A binder for this site has to satisfy two kinds of surface at once. One part is greasy, with leucines, a phenylalanine and a histidine on neighboring helices. Around it lie charged patches, arginines in some places and acids in others, so a side chain that suits one spot may be wrong a short distance away. The target is a polymerase/histidinol phosphatase N-terminal domain-containing protein from Eubacteriales, and the binder is a small helical protein of 94 residues.

Target sequence: MRPKITRLTPMKPDLHTHTTSSDGLLTPAELVALADKHRVTLLAVTDHDTFDGAAQLLGKPAPMPILQGVELSLRDMPGLHLLGYGRGTDTSLHRKVRALSQMRLGRARQMVEKLNALGYPLDYDEIAREAKGSVGRPHIARAMVSRGYVVDTREAFDRFLADGAPAYVAGERLSMAEALPLMRESGFVPVLAHPMELEKTGALLRHLLGFWQEQGLRGVEVYHPSAGRATPLLDLTARRMGFLVTGGSDFHGDGDRHGMVGCTAPMWARAADDVEKLLQAVEAAEIM

Starting binder sequence: SLKKIEQMTILFQLVRQSGDKEKEKFAEKLEKEYEKAVEKAKKKGEPVDPDEIAKKILKKHYKEIEKFVEEIRNSDNLTEKQQELIEQYEKLMR

In the starting model, the binder's first helix lies against the target's L204 and L208, with I5 touching both, while L2 just ahead of it reaches H207 and F211. Helix 2 adds Y34 against A203 and L204. Helix 4 handles much of the charge: binder E80 and E87 both form salt bridges with target R137, and K91 pairs with target D163. Some contacts look less comfortable, such as binder E6 sitting close to target D76, acid near acid.

Everything here is computed, not measured: the structures are models, and each reported effect rests on the interface score that a structure prediction model assigns. Each step edits the current lead, the best design so far, and is judged against it.

Step 1: E35S and Q83F

What happens if helix 2 gives up an acid at E35S while helix 4 gains an aromatic ring at Q83F? Together, the two edits are predicted to diminish binding, so the starting design remains the current lead. E35 rests on target T201, whereas S35 only grazes A203. At position 83, the new ring keeps the glutamine's contact with F157 and adds one with R137. Elsewhere, binder N74 loses its hydrogen bond to R154. The shorter serine probably gives up useful contact, but the pair was tried together, so the blame cannot be divided.

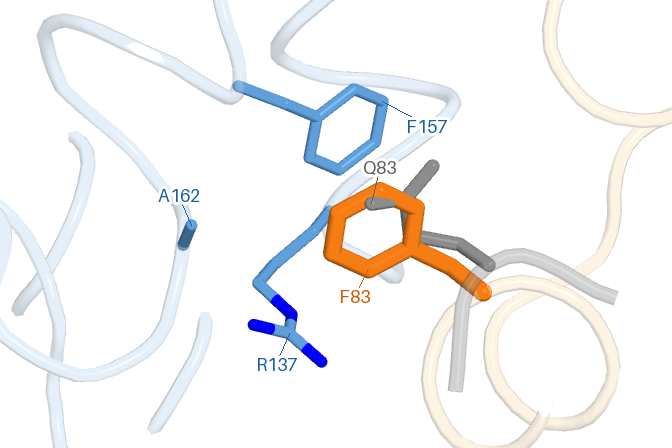
Close-up of Q83F, with the old side chain in gray, the new one in orange and target residues R137, F157 and A162 in blue. Dashes in these pictures mark polar contacts in a single prediction; a bond that most other predictions lack is treated as absent in the text.

Step 2: E6D and E70P

Can helix 1 take a shorter acid at E6D while helix 3 takes a proline at E70P? Binding is predicted to diminish sharply with this pair, and the current lead stays in place. Before the edits, E6 sits near the like-charged D76 of the target, and E70 forms a salt bridge with target R154. Afterward the model no longer settles on a reliable arrangement, so new contacts can't be read. Proline is a likely suspect, because it tends to disrupt helices and cannot carry the charge that paired with R154, but E6D has not been tested apart from it.

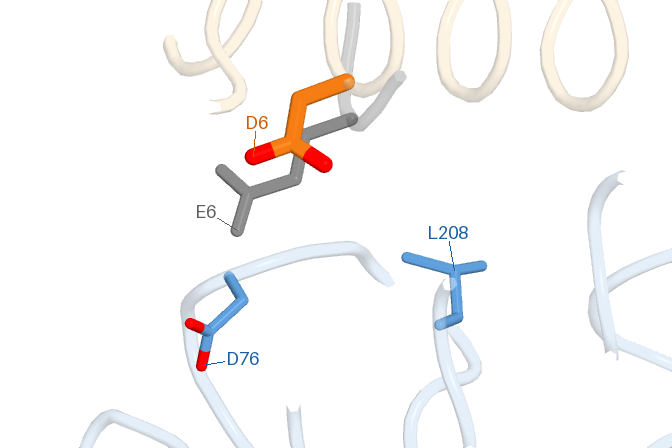
Close-up of E6D, the variant laid onto the earlier design's pose, with target residues D76 and L208.

Step 3: L2N

Does the residue just before helix 1 need to be greasy, or will a polar one do, as in L2N? This edit is predicted to diminish binding and is not kept. L2 touches H207 and F211 on the target. With asparagine there, the model gives no dependable placement to compare. The likely reason is polarity: asparagine is a poorer partner than leucine for a surface that includes a phenylalanine.

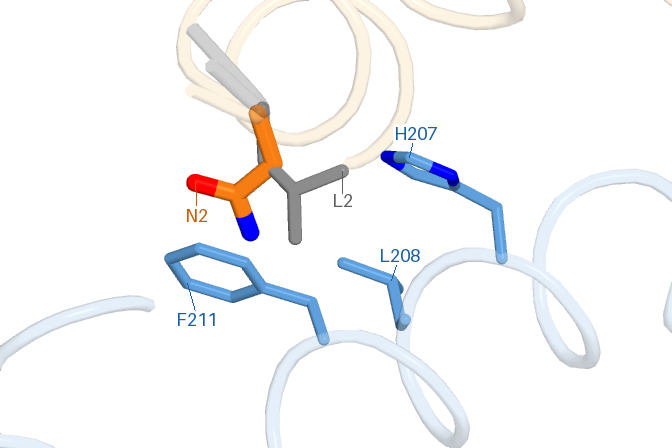
Close-up of L2N, with target residues H207, L208 and F211.

Step 4: L2M and E70D

What if position 2 stays nonpolar but changes shape, as L2M, while E70D shortens the acid on helix 3? This combination is predicted to boost binding, and both edits carry forward into a new current lead. M2 keeps both of the leucine's contacts, H207 and F211. D70, by contrast, loses the salt bridge with R154 and has no lasting contact with the target. There are shifts elsewhere too: F12 now meets E199 and V38 meets H207, while E31 leaves T201 and Q88 leaves D76. Methionine is nonpolar like leucine, which may be why it is tolerated here, but the gain belongs to the pair.

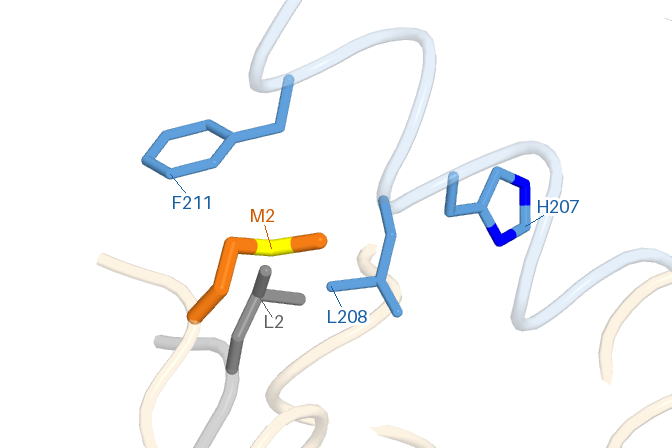
Close-up of L2M, with target residues H207, L208 and F211.

Step 5: D76G and T79I

Can the binder's loop before helix 4 be remade with D76G and T79I? The pair is predicted to diminish binding by a large margin, and the current lead is unchanged. The binder's own D76 sits near target D152, another acid, and binder T79 only brushes P138. Removing a like-charge neighbor might have been expected to help, so the contacts don't explain the loss. One possibility is that glycine, the most flexible residue, loosens the loop.

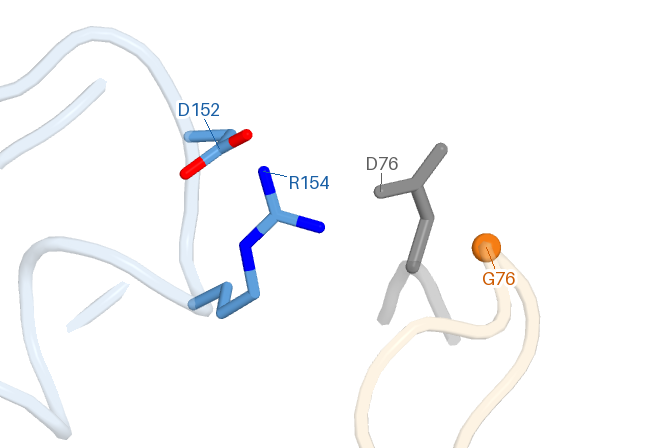
Close-up of D76G, the variant laid onto the earlier design's pose, with target residues D152 and R154.

Step 6: S1F

Could the very first residue find a greasy partner if it became aromatic, as S1F? Here too a large drop is predicted: the edit diminishes binding and is set aside. S1 has no lasting contact with the target, so no lost interaction accounts for the result, and the model of the variant is too uncertain to show where F1 goes. The contacts leave this one unexplained.

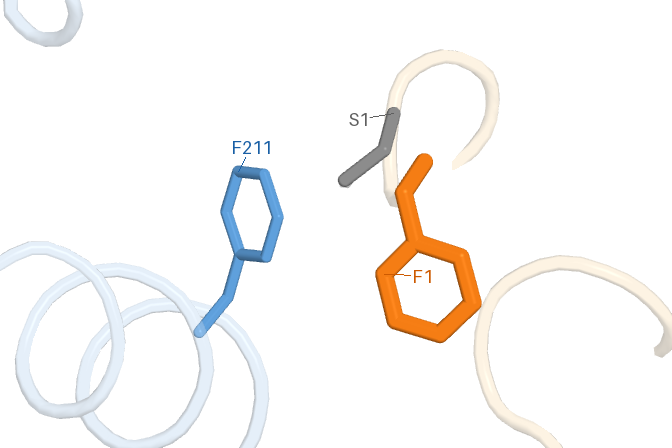
Close-up of S1F, with target residue F211.

Step 7: Q13S

How much does the length of the side chain at position 13 on helix 1 matter, if Q13S trims it? The edit is predicted to diminish binding strongly, and the glutamine stays. In the current lead, Q13 lies against target L198. Serine is also polar but much smaller, so it probably can't cover the same ground. The variant's interface isn't modelled reliably enough to check.

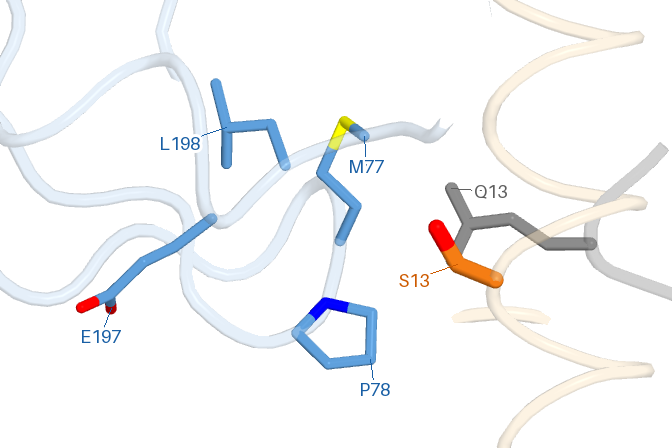
Close-up of Q13S, with target residues M77, P78, E197 and L198.

Step 8: E35Q

If E35 keeps nearly the same size but loses its charge, as in E35Q, does the interface hold? Binding is predicted to diminish greatly, and the edit is dropped. In the current lead, E35 touches G202 and A203, and its side chain hydrogen-bonds to the backbone of A203. Glutamine can also form hydrogen bonds, so the loss suggests that the negative charge itself matters here. That is tentative, since the model of the variant gives no firm contacts.

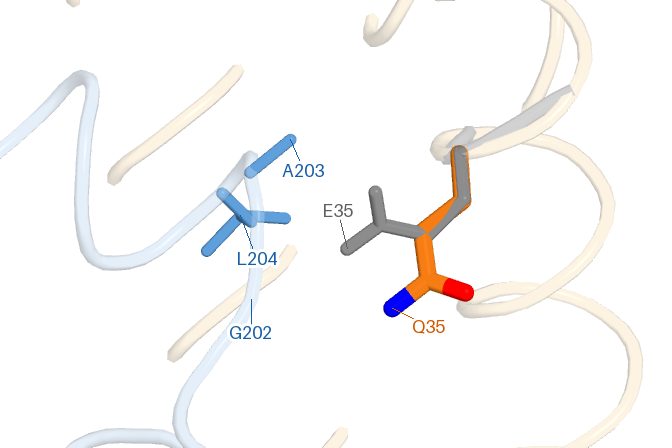
Close-up of E35Q, the variant laid onto the earlier design's pose, with target residues G202, A203 and L204.

Step 9: Y34F

Next door on helix 2, Y34 both touches and hydrogen-bonds H207; what if Y34F removes its hydroxyl? The edit is predicted to boost binding, and F34 joins the current lead. The ring stays against L204 and H207, though the hydrogen bond and the contact with A203 are gone. Nearby, E31 regains T201, now with a hydrogen bond, while M2 and V38 leave H207 and F12 leaves E199. A plausible reading is that a fully nonpolar ring suits the leucine better, by enough to outweigh the lost hydrogen bond.

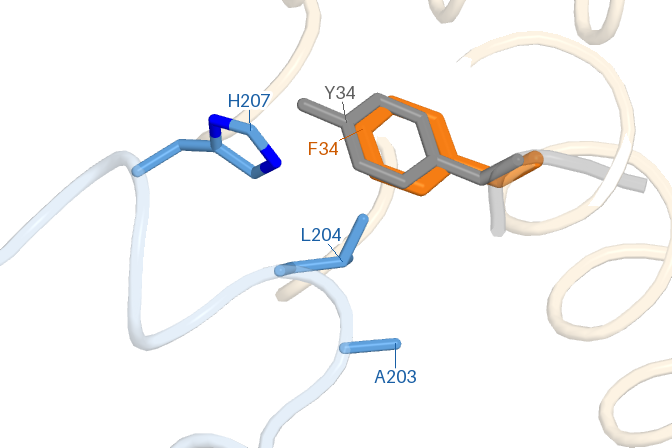
Close-up of Y34F, with target residues A203, L204 and H207.

Step 10: I5Y

Would a large aromatic ring serve better than isoleucine in the middle of the greasy patch, as I5Y? It is predicted to diminish binding markedly, so I5 remains. Y5 still meets L204 and L208 and even adds M77, but the whole binder shifts on the target. M8 loses L204, and both T9 and I10 lose M77, while E6 moves onto D76 and I10 and Q13 move onto P78. The ring is probably too bulky for this spot, so that fitting it in disturbs its neighbors.

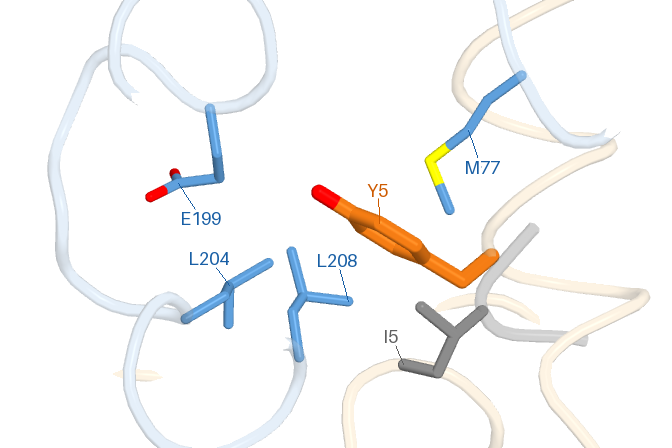
Close-up of I5Y, with target residues M77, E199, L204 and L208.

Step 11: I5V

What about going the other way at the same position, to the slightly smaller I5V? This edit is predicted to boost binding, and V5 enters the current lead. Its contacts with L204 and L208 are the same as the isoleucine's. M2 returns to H207, and N74 loses its hydrogen bond to R154. Together with the tyrosine result, this suggests that the spot favors a compact nonpolar side chain.

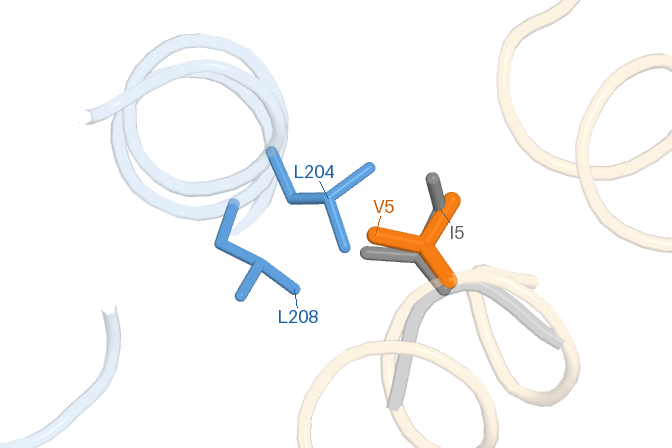
Close-up of I5V, with target residues L204 and L208.

Step 12: E6Q and E84Y

Can two acids be replaced at once, E6Q on helix 1 and E84Y on helix 4? The prediction is that they diminish binding heavily, and neither is kept. E84 touches P78 and forms a salt bridge with target R173; Y84 has only a faint contact with R137. E6 touches M77 despite its acidic neighbor D76, and Q6 makes only weak contacts. Q13 also leaves L198, and Q88 loses its hydrogen bond to the backbone of D76. Losing the charge that paired with R173 is a likely cost, though the two edits are not separated.

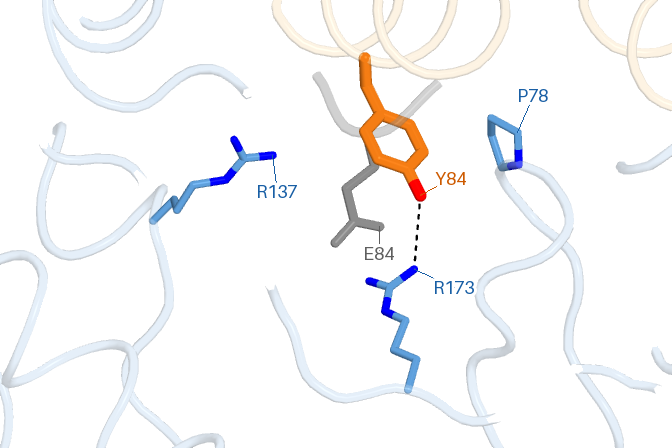
Close-up of E84Y, with target residues P78, R137 and R173.

Step 13: M8F and I10A

Does helix 1 accept a ring at M8F alongside a much smaller side chain at I10A? Together they are predicted to diminish binding by a wide margin, and the current lead stands. M8 lies against L204 and I10 against M77. No trustworthy interface emerges for the variant. Alanine probably leaves M77 poorly covered, but the phenylalanine could be equally responsible.

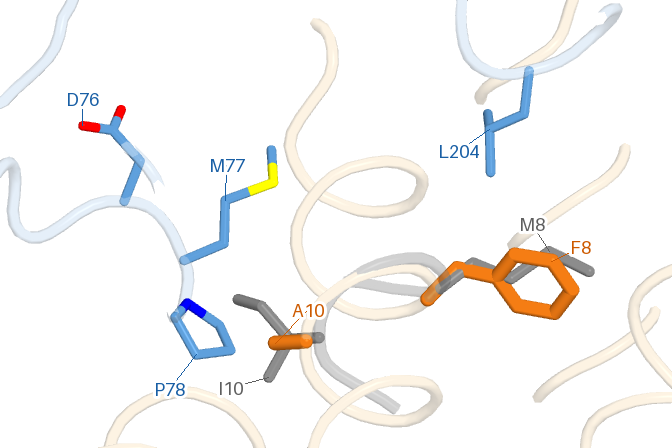
Close-up of I10A and M8F, with target residues D76, M77, P78 and L204.

Step 14: M8L and K81F

What if position 8 becomes leucine, M8L, while helix 4 trades a positive charge for a ring at K81F? The pair is predicted to boost binding, and both edits join the current lead. L8 keeps the contact with L204. K81 had only a marginal contact with P78, whereas F81 sits firmly against P78 and G79. A nonpolar ring is a natural partner for proline, so F81 may well contribute, though the pair leaves its share unproven.

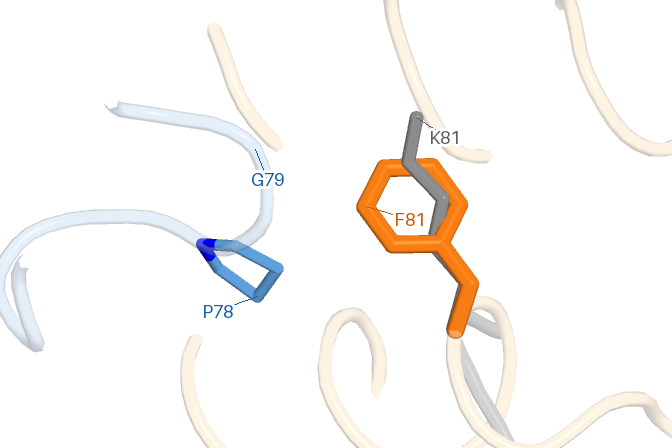
Close-up of K81F, with target residues P78 and G79.

Step 15: I10V and K36E

Can I10V trim helix 1 slightly while K36E reverses a charge on helix 2? Binding is predicted to stay about the same, and the current lead is retained. V10 keeps M77 but loses P78, a small change that fits its smaller size. Position 36 has no lasting contact with the target before or after, so its charge appears to matter little to the interface.

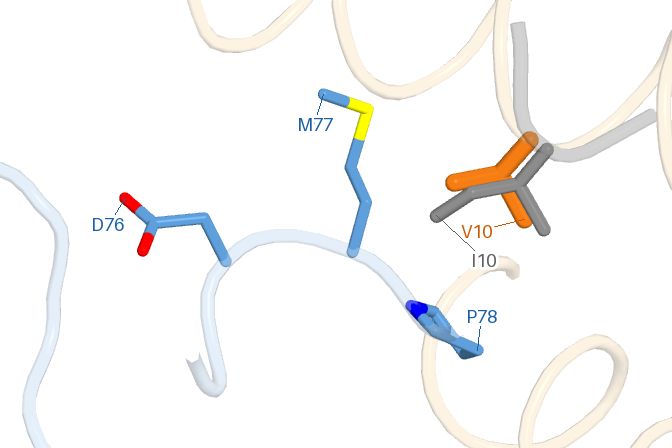
Close-up of I10V, with target residues D76, M77 and P78.

The overall best is therefore the lead from step 14, which carries L2M, V5 in place of I5, M8L, Y34F, E70D and K81F. It is predicted to bind far better than the starting design.

Final binder sequence: SMKKVEQLTILFQLVRQSGDKEKEKFAEKLEKEFEKAVEKAKKKGEPVDPDEIAKKILKKHYKEIEKFVDEIRNSDNLTEFQQELIEQYEKLMR

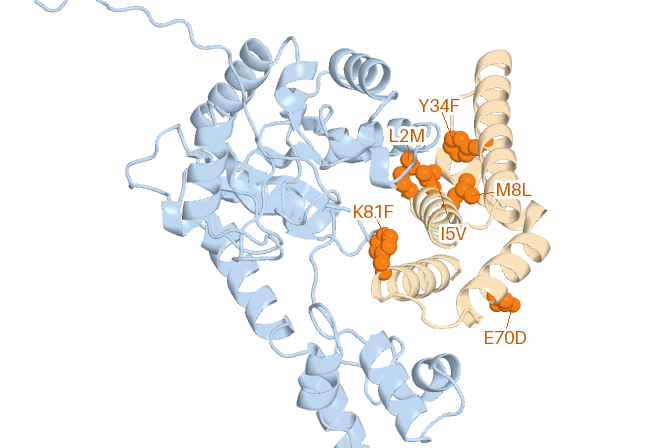
The whole final complex, with the target in pale blue, the binder in pale orange and the side chains that differ from the start as orange spheres.

What this target wants from a binder

The predictions favor a nonpolar face on helix 1 and the residue before it, set against the target's L204, H207, L208 and F211. Position 5 wants a compact side chain: valine does better than isoleucine, and tyrosine does much worse. Position 2 favors a nonpolar residue over asparagine, and methionine works, though it arrived with E70D. Leucine is accepted at position 8, and position 10 tolerates valine about as well as isoleucine, in a test shared with K36E.

On helix 2, position 34 favors phenylalanine over tyrosine against L204 and H207. Position 35 is best left as glutamate: glutamine alone is much worse, and serine also fared worse, alongside Q83F. On helix 1, Q13 should keep its length.

On helix 4, a ring at position 81 seems to suit P78 and G79, and acids are well placed near the target's arginines: E80 and E87 by R137, E84 by R173. Only E84 was edited, together with E6, so its importance is likely, not settled. The salt bridge from position 70 to R154 looks dispensable, since a design without it improved.

What to avoid is a bulky ring at position 5, a polar residue at position 2, and the loss of charge at position 35. The predictions also caution against S1F and against the paired changes in the loop before helix 4, even though the contacts there give no clear reason.